# Mutating a nanobody against a phage gp6-like head-tail connector protein

The target is a phage gp6-like head-tail connector protein from *Parasutterella*: MNERDSAAEVVTLEELKHHLRVEHDADDDLIQSFGLAAAEYAEHICDRQIVRRDDSLAVCDSISDVPASIKTWIKLYVTDLYERRSLTEGGEFKIRNYDHLLDRWIIYDRIKDHANS

The starting nanobody, numbered sequentially rather than by an antibody scheme: DVQLVESGGGLVQPGGSLRLSCAASGFTLSDNWMGWFRQAPGKEREFIGGIVLFRGTTYYAVSVKGRFTISRDNSKNTLYLQMNSLRPEDTAVYYCAALVPADRSSGTIKSYWGQGTLVTVSS

Predicted structure:
Amino acid sequence: MNERDSAAEVVTLEELKHHLRVEHDADDDLIQSFGLAAAEYAEHICDRQIVRRDDSLAVCDSISDVPASIKTWIKLYVTDLYERRSLTEGGEFKIRNYDHLLDRWIIYDRIKDHANS
Amino acid sequence: DVQLVESGGGLVQPGGSLRLSCAASGFTLSDNWMGWFRQAPGKEREFIGGIVLFRGTTYYAVSVKGRFTISRDNSKNTLYLQMNSLRPEDTAVYYCAALVPADRSSGTIKSYWGQGTLVTVSS
Repeated sequence: MNERDSAAEVVTLEELKHHLRVEHDADDDLIQSFGLAAAEYAEHICDRQIVRRDDSLAVCDSISDVPASIKTWIKLYVTDLYERRSLTEGGEFKIRNYDHLLDRWIIYDRIKDHANS
Repeated sequence: DVQLVESGGGLVQPGGSLRLSCAASGFTLSDNWMGWFRQAPGKEREFIGGIVLFRGTTYYAVSVKGRFTISRDNSKNTLYLQMNSLRPEDTAVYYCAALVPADRSSGTIKSYWGQGTLVTVSS
């Protein structure tokens, strides 16, 4: 199994296309690249692997156990990237406020949660 | 004042090779996504390949897989596209693009595109 490819498929191409309402195949490779980016960014935000590869603090052990809120976050993030893929000028856009979908899975300071409070 | 500037385009014979550069300024190559696209005359922009910058993982469109390679040089803040075994069908304006999260708390994503560099594959 290719570890790189396994980590990237937290939400499948089929699931992403269904969410995006894309029925053609012309953007399959682009959509998969966005899915990879979203999954790795979610891991970066949470400071842990989502599907366990070698992280004892991973969220879950298999793709079938990925929390629905993480899958929803990835779908929304990919939707924002995909809807902006055709912009021909540089610009800023604000994504919808869904980052709270990840909040309960974020690890702050992986060694400890408490400083002198 | 973020800019992406492509360079390295030109005329090349079928079967030849060319390396494109995408120099980024106004931000450092960061922990999200960059990619290469191309647009032939009269056609829509086509995705070629992308790189997830945090781990360096690359993904390629089927039409170029095995012929094109994406790489980066963080010290030069530059993304590269190595194109081998070029065909007349690869003739297009090539663009690099970046999608950069502003920070995790704001949810803002900034998108940037270069002006493009022309690649012509012709006898």

Every structure and binding outcome here is a model's prediction, not a measurement.

## N32V and R55W

What happens when N32V and R55W add hydrophobic side chains to CDR1 and CDR2? Predicted affinity stays about the same, so the starting design remains the current lead.

Binder position 32 makes no lasting contact as either asparagine or valine. Trp55 lies against target Glu40, as Arg55 does. It also removes a positive charge near target Arg53, but the pair shows no net benefit.

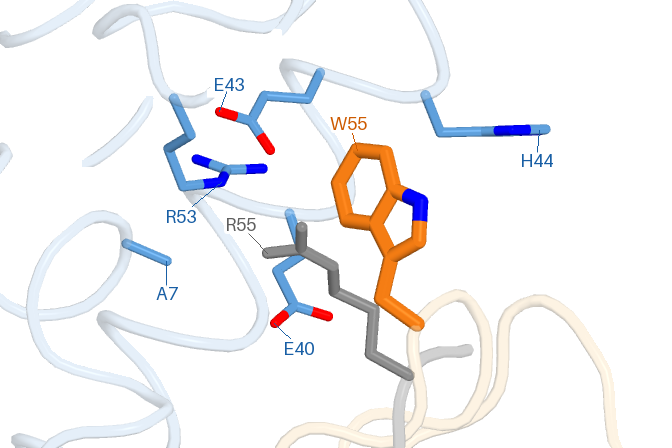
R55W, with the old side chain in gray, the new one in orange, and target residues including Glu40, Glu43 and Arg53 in blue. Dashes in these pictures mark polar contacts in a single prediction; the text follows the consensus of the predictions, so the two can differ.

## T57S and K110Y

How does the nanobody respond to T57S in CDR2 and K110Y in CDR3? Predicted affinity rises, and both mutations are carried forward.

Ser57 preserves threonine's contact with target Leu36 and its hydrogen bond to Glu40. Lys110 rests against target Glu92, whereas Tyr110 lies on Gly90, where the lack of a side chain may suit a flat ring. Binder Ile109 now engages target Arg84, although Gly107 loses its backbone bond to target Ile95. The larger changes are in CDR3, but neither mutation can be credited alone.

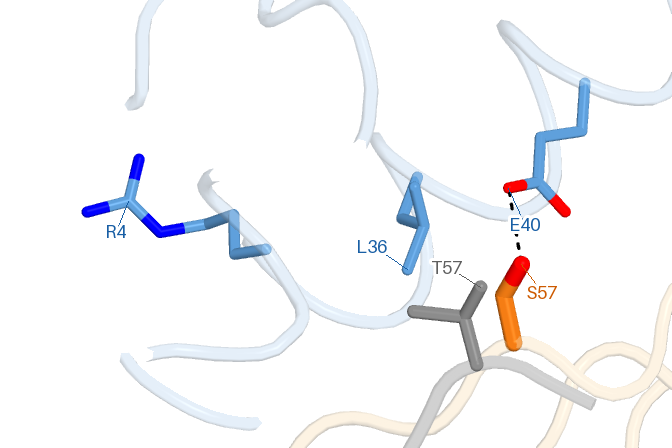
T57S beside target Arg4, Leu36 and Glu40.

## W33Y and L99F

What comes of a smaller aromatic at W33Y and a new one at L99F? The predicted effect is positive, making this the current lead.

Tyr33 keeps tryptophan's hydrogen bond to target Ser33 and its contact with Phe34, while trading Leu30 for Ala37. Phe99 meets target Phe34, Leu81 and Arg84, as leucine does, and also reaches Arg85. Together, the rings may fit this largely nonpolar patch more closely.

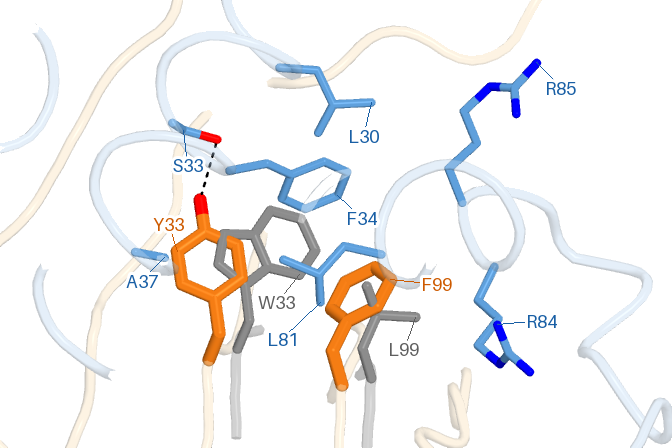
W33Y and L99F among target Ser33, Phe34, Ala37, Leu81, Arg84 and Arg85.

## S57H

Does S57H make a difference? Predicted affinity is essentially unchanged, and serine stays.

His57 keeps the hydrogen bond to target Glu40 and extends to Asp5 and Ser6. Meanwhile, binder Arg55 loses contact with target Glu40, and Thr108 loses a hydrogen bond to target Lys94. The gains and losses may cancel.

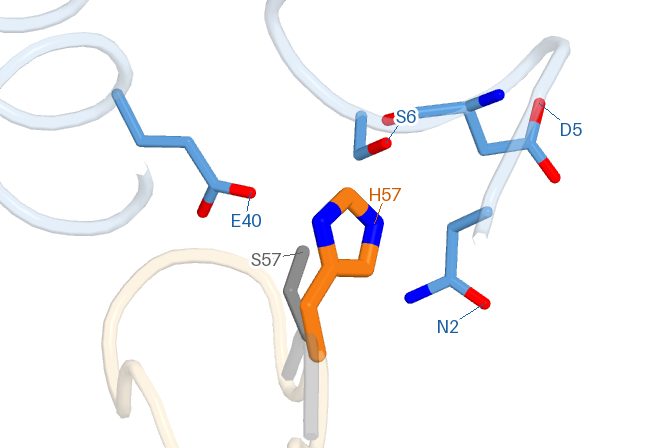
S57H with target Asn2, Asp5, Ser6 and Glu40.

## Y59R and F99P

What if Y59R and F99P are made together? Predicted affinity falls steeply, and neither is kept.

The nanobody can no longer be placed reliably on the target. In the current lead, Tyr59 lies along target Ser33 and Leu36, and Phe99 covers the patch around target Phe34. Both aromatic rings disappear, and proline may also distort CDR3, though either mutation could be responsible.

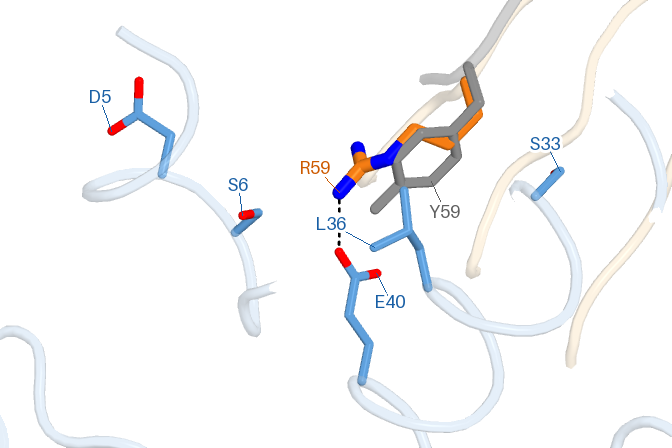
Y59R near target Ser33, Leu36 and Glu40.

## S105G and S106I

How do the adjacent CDR3 mutations S105G and S106I fare? They are expected to enhance affinity, and both join the current lead.

Ser105 has no stable partner, whereas the Gly105 backbone hydrogen-bonds to target Asp99. Ile106 gives up serine's backbone bond to target Arg96 and only grazes Phe93 and Ile95. Glycine's flexibility may help the loop settle, but the contacts do not clearly explain the gain.

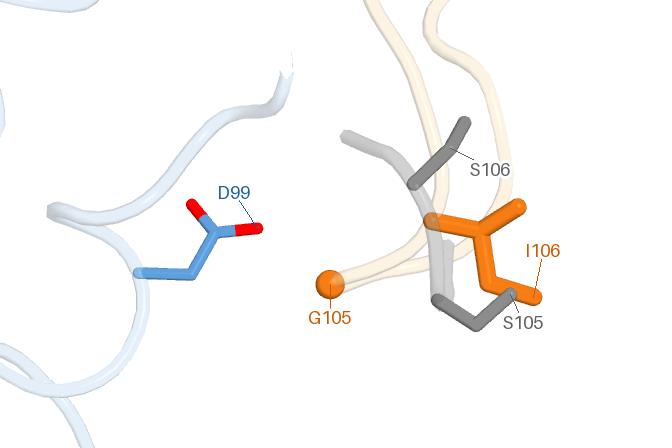
S105G and S106I with target Asp99.

## Y110F

What does removing a hydroxyl through Y110F do? The predicted effect is neutral, so tyrosine is retained.

In the current lead, Tyr110 only brushes target Phe93, and Phe110 has no persistent contact. The hydroxyl seems to contribute little in this arrangement of the loop.

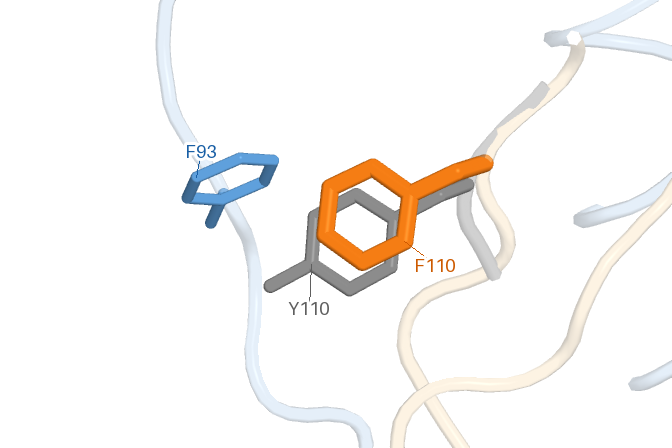
Y110F near target Phe93.

## Y33M and R55H

Where does combining Y33M with R55H take the design? Predicted affinity falls, and the current lead stands.

Met33 still touches target Ser33, Phe34 and Ala37 but lacks tyrosine's hydrogen bond. His55 stays against target Glu40 without the salt bridges that Arg55 now makes to target Asp5 and Glu43. Each mutation sacrifices polar interactions, a plausible reason for the decline.

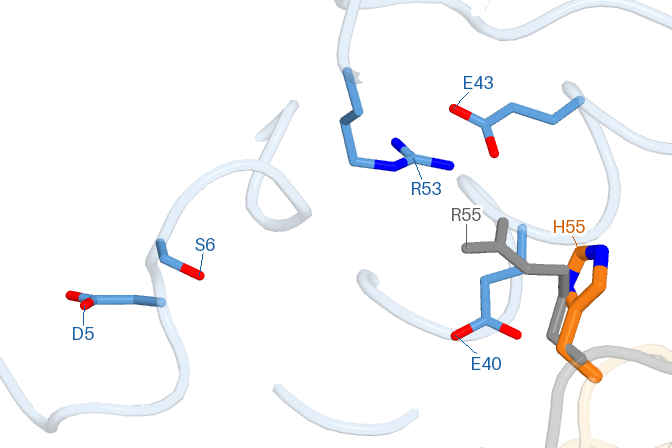
R55H with target Asp5, Glu40, Glu43 and Arg53.

## Y33N and F99L

What follows from Y33N together with F99L? The predicted effect is strongly negative, and both are discarded.

No dependable model of the complex emerges, so the new contacts are unknown. Tyr33 and Phe99 both touch target Phe34, and shrinking them together probably leaves that patch poorly covered. The starting design does dock with Leu99, so leucine does not by itself rule out a modelled complex.

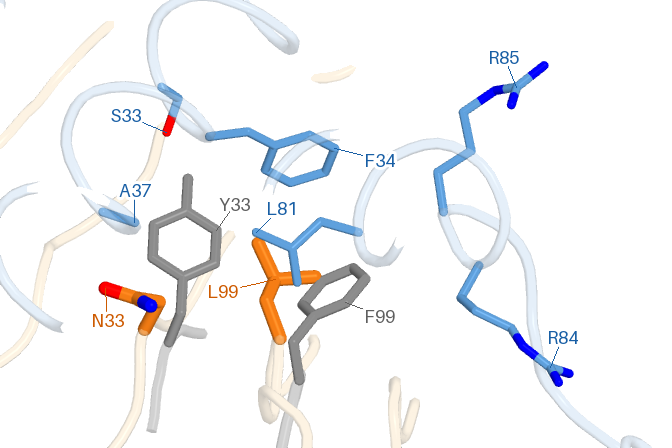
Y33N and F99L around target Ser33, Phe34, Ala37 and Leu81.

## D31T and T58Y

How about D31T in CDR1 with T58Y in CDR2? This pair is expected to reduce affinity and is left behind.

Asp31 lightly touches target Tyr41 and His44, and Thr58 skims target Arg4 and Leu36. Neither replacement finds a lasting partner, and binder Arg55 loses its salt bridge to target Glu43. These peripheral positions may matter through their effect on neighbours.

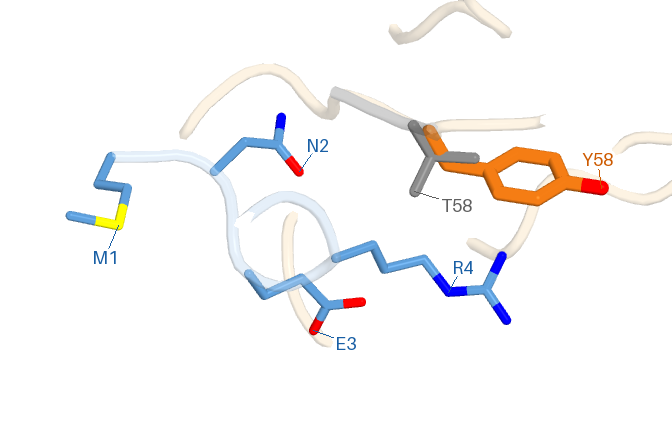
T58Y beside target Met1, Asn2, Glu3 and Arg4.

## P101I

What does P101I do in CDR3? Predicted affinity rises, and this design becomes the current lead.

Pro101 contacts target Tyr41, while Ile101 spans both Tyr41 and Tyr77, aromatic partners well suited to a branched hydrocarbon. Binder Ala102 and Asp103 also settle against target Phe93, and Gly105 bonds to target Arg96, although Thr108 loses a hydrogen bond to target Arg84. The gain belongs to this one mutation, probably through both closer packing and a reshaped loop.

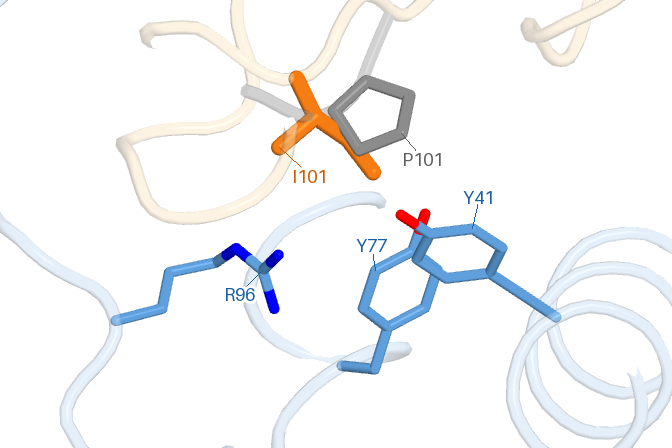
P101I with target Tyr41, Tyr77 and Arg96.

## F99L and Y110K

What happens when F99L and Y110K restore two starting residues? Predicted affinity falls sharply, so the aromatics stay.

Leu99 holds on to target Leu81 but loses Phe34, Arg84 and Arg85. In the current lead, Tyr110 rests on target Gly90 and hydrogen-bonds to the backbone of Gly91 and Phe93, whereas Lys110 touches only target Glu92. Binder Ile101 also loses target Tyr77, suggesting that the disruption spreads through CDR3.

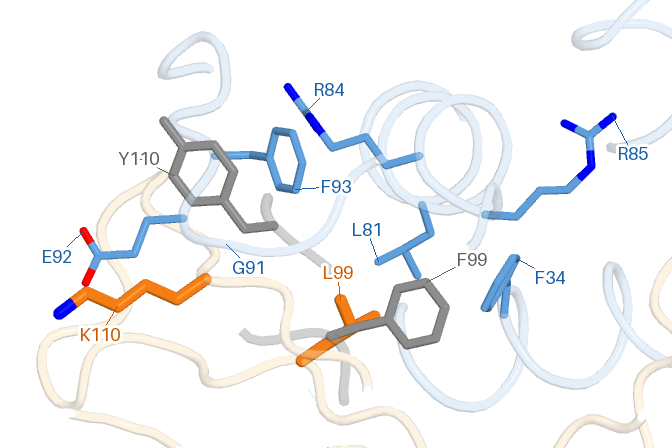
F99L and Y110K with target Phe34, Leu81, Arg84, Gly91, Glu92 and Phe93.

## S57G and I101L

How do S57G and I101L compare with the current lead? Their predicted effect is negative, and neither is adopted.

Gly57 lacks the hydroxyl that bonds to target Glu40. Leu101 keeps target Tyr41 but misses Tyr77. Leucine and isoleucine are the same size, so branching may matter here, although the lost hydrogen bond could equally explain the result.

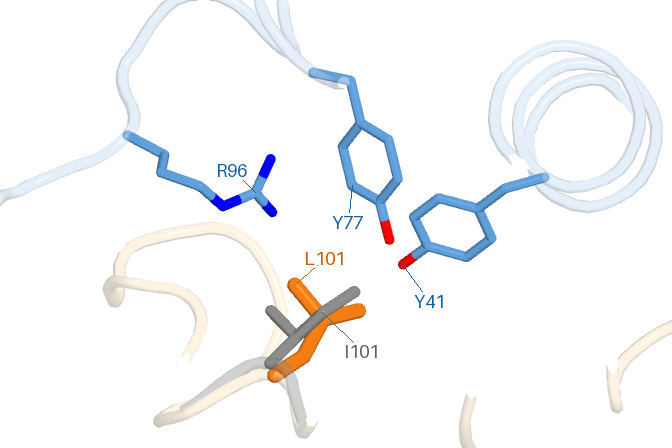
I101L beside target Tyr41, Tyr77 and Arg96.

## D103E and S111H

What is the effect of enlarging two CDR3 side chains with D103E and S111H? The pair is expected to reduce affinity greatly and is dropped.

Glu103 loses aspartate's contact with target Phe93. His111 keeps serine's interactions with target Arg84 and adds Phe93 and Gly91, but the nanobody moves on the target. Binder Val52 leaves target Leu36, and Tyr59 trades target Asp29 and Gln32 for Leu36 and Glu40. The added bulk may gain local contacts at the expense of overall fit.

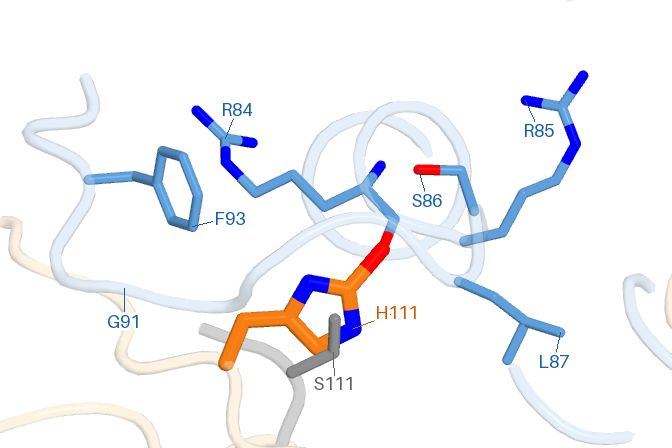
S111H among target Arg84, Arg85, Gly91 and Phe93.

## F99A and T108S

What about trimming side chains with F99A and T108S? Predicted affinity falls a long way, leaving the current lead in place.

The binding arrangement becomes too uncertain to read. Alanine probably cannot replace the ring lying against target Phe34 and Leu81. Serine could preserve Thr108's hydrogen bonds to target Glu92 and Lys94, but lacks a methyl group that may help against Phe93. F99A is the likelier cause, though it is not tested alone.

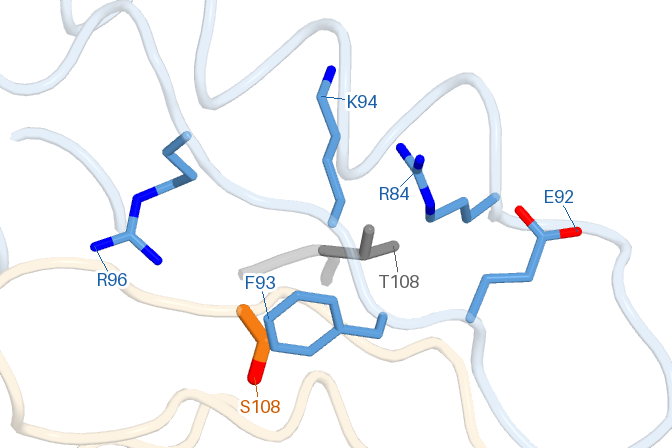
T108S with target Glu92, Phe93 and Lys94.

## Y59G and T108V

How does the design respond to Y59G and T108V? The predicted effect is negative, and neither is carried forward.

Gly59 gives up tyrosine's contacts with target Asp29, Gln32 and Ser33. Val108 resembles threonine in shape and touches target Phe93, Lys94 and Ile95, but the hydrogen bonds to the backbone of Glu92 and Lys94 disappear. Either loss could account for the decline.

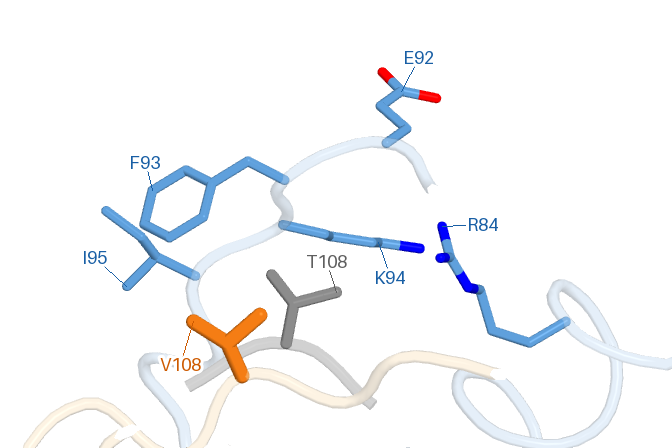
T108V near target Glu92, Phe93, Lys94 and Ile95.

## The resulting nanobody

The best design combines W33Y, T57S, L99F, P101I, S105G, S106I and K110Y. Its interface is modelled confidently, and its predicted affinity is far above that of the start.

Its sequence: DVQLVESGGGLVQPGGSLRLSCAASGFTLSDNYMGWFRQAPGKEREFIGGIVLFRGSTYYAVSVKGRFTISRDNSKNTLYLQMNSLRPEDTAVYYCAAFVIADRGIGTIYSYWGQGTLVTVSS

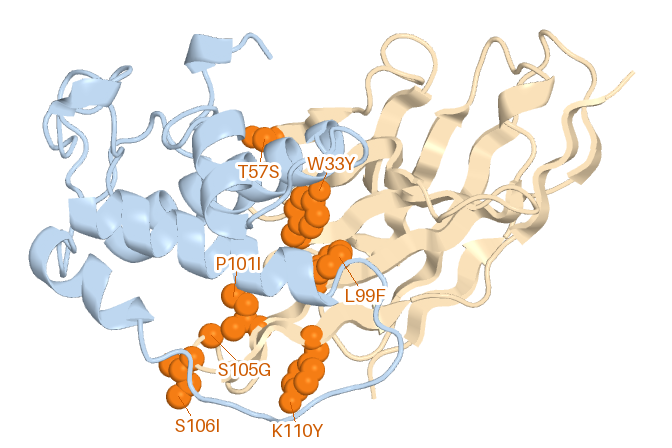
The final complex, with the target in pale blue, the binder in pale orange and the mutated side chains as orange spheres.

## What this target wants from a binder

The predictions favor aromatic and branched side chains against the target's helices: binder Tyr33 and Phe99 around target Phe34, and Ile101 against target Tyr41 and Tyr77. Every design that replaces Phe99 fares far worse, although each carries a second mutation. Binder Phe37, Phe47, Phe54, Ile109 and Trp113 add hydrophobic contacts but are untested.

In CDR2, the predictions favor a hydrogen-bond donor at position 57 for target Glu40, with serine sufficient, and Tyr59 along target Asp29, Gln32 and Ser33. Arg55 pairs with target Glu43, though tryptophan is tolerated there early on.

Along the target's loop from Gly90 to Arg96, they favor a CDR3 that bonds to the backbone, with a flexible Gly105, a hydroxyl-bearing Thr108 and an aromatic residue at 110.

They argue against combinations that strip away the central rings, remove polar partners or enlarge binder positions 103 and 111 together. Extra contacts alone do not guarantee higher predicted affinity.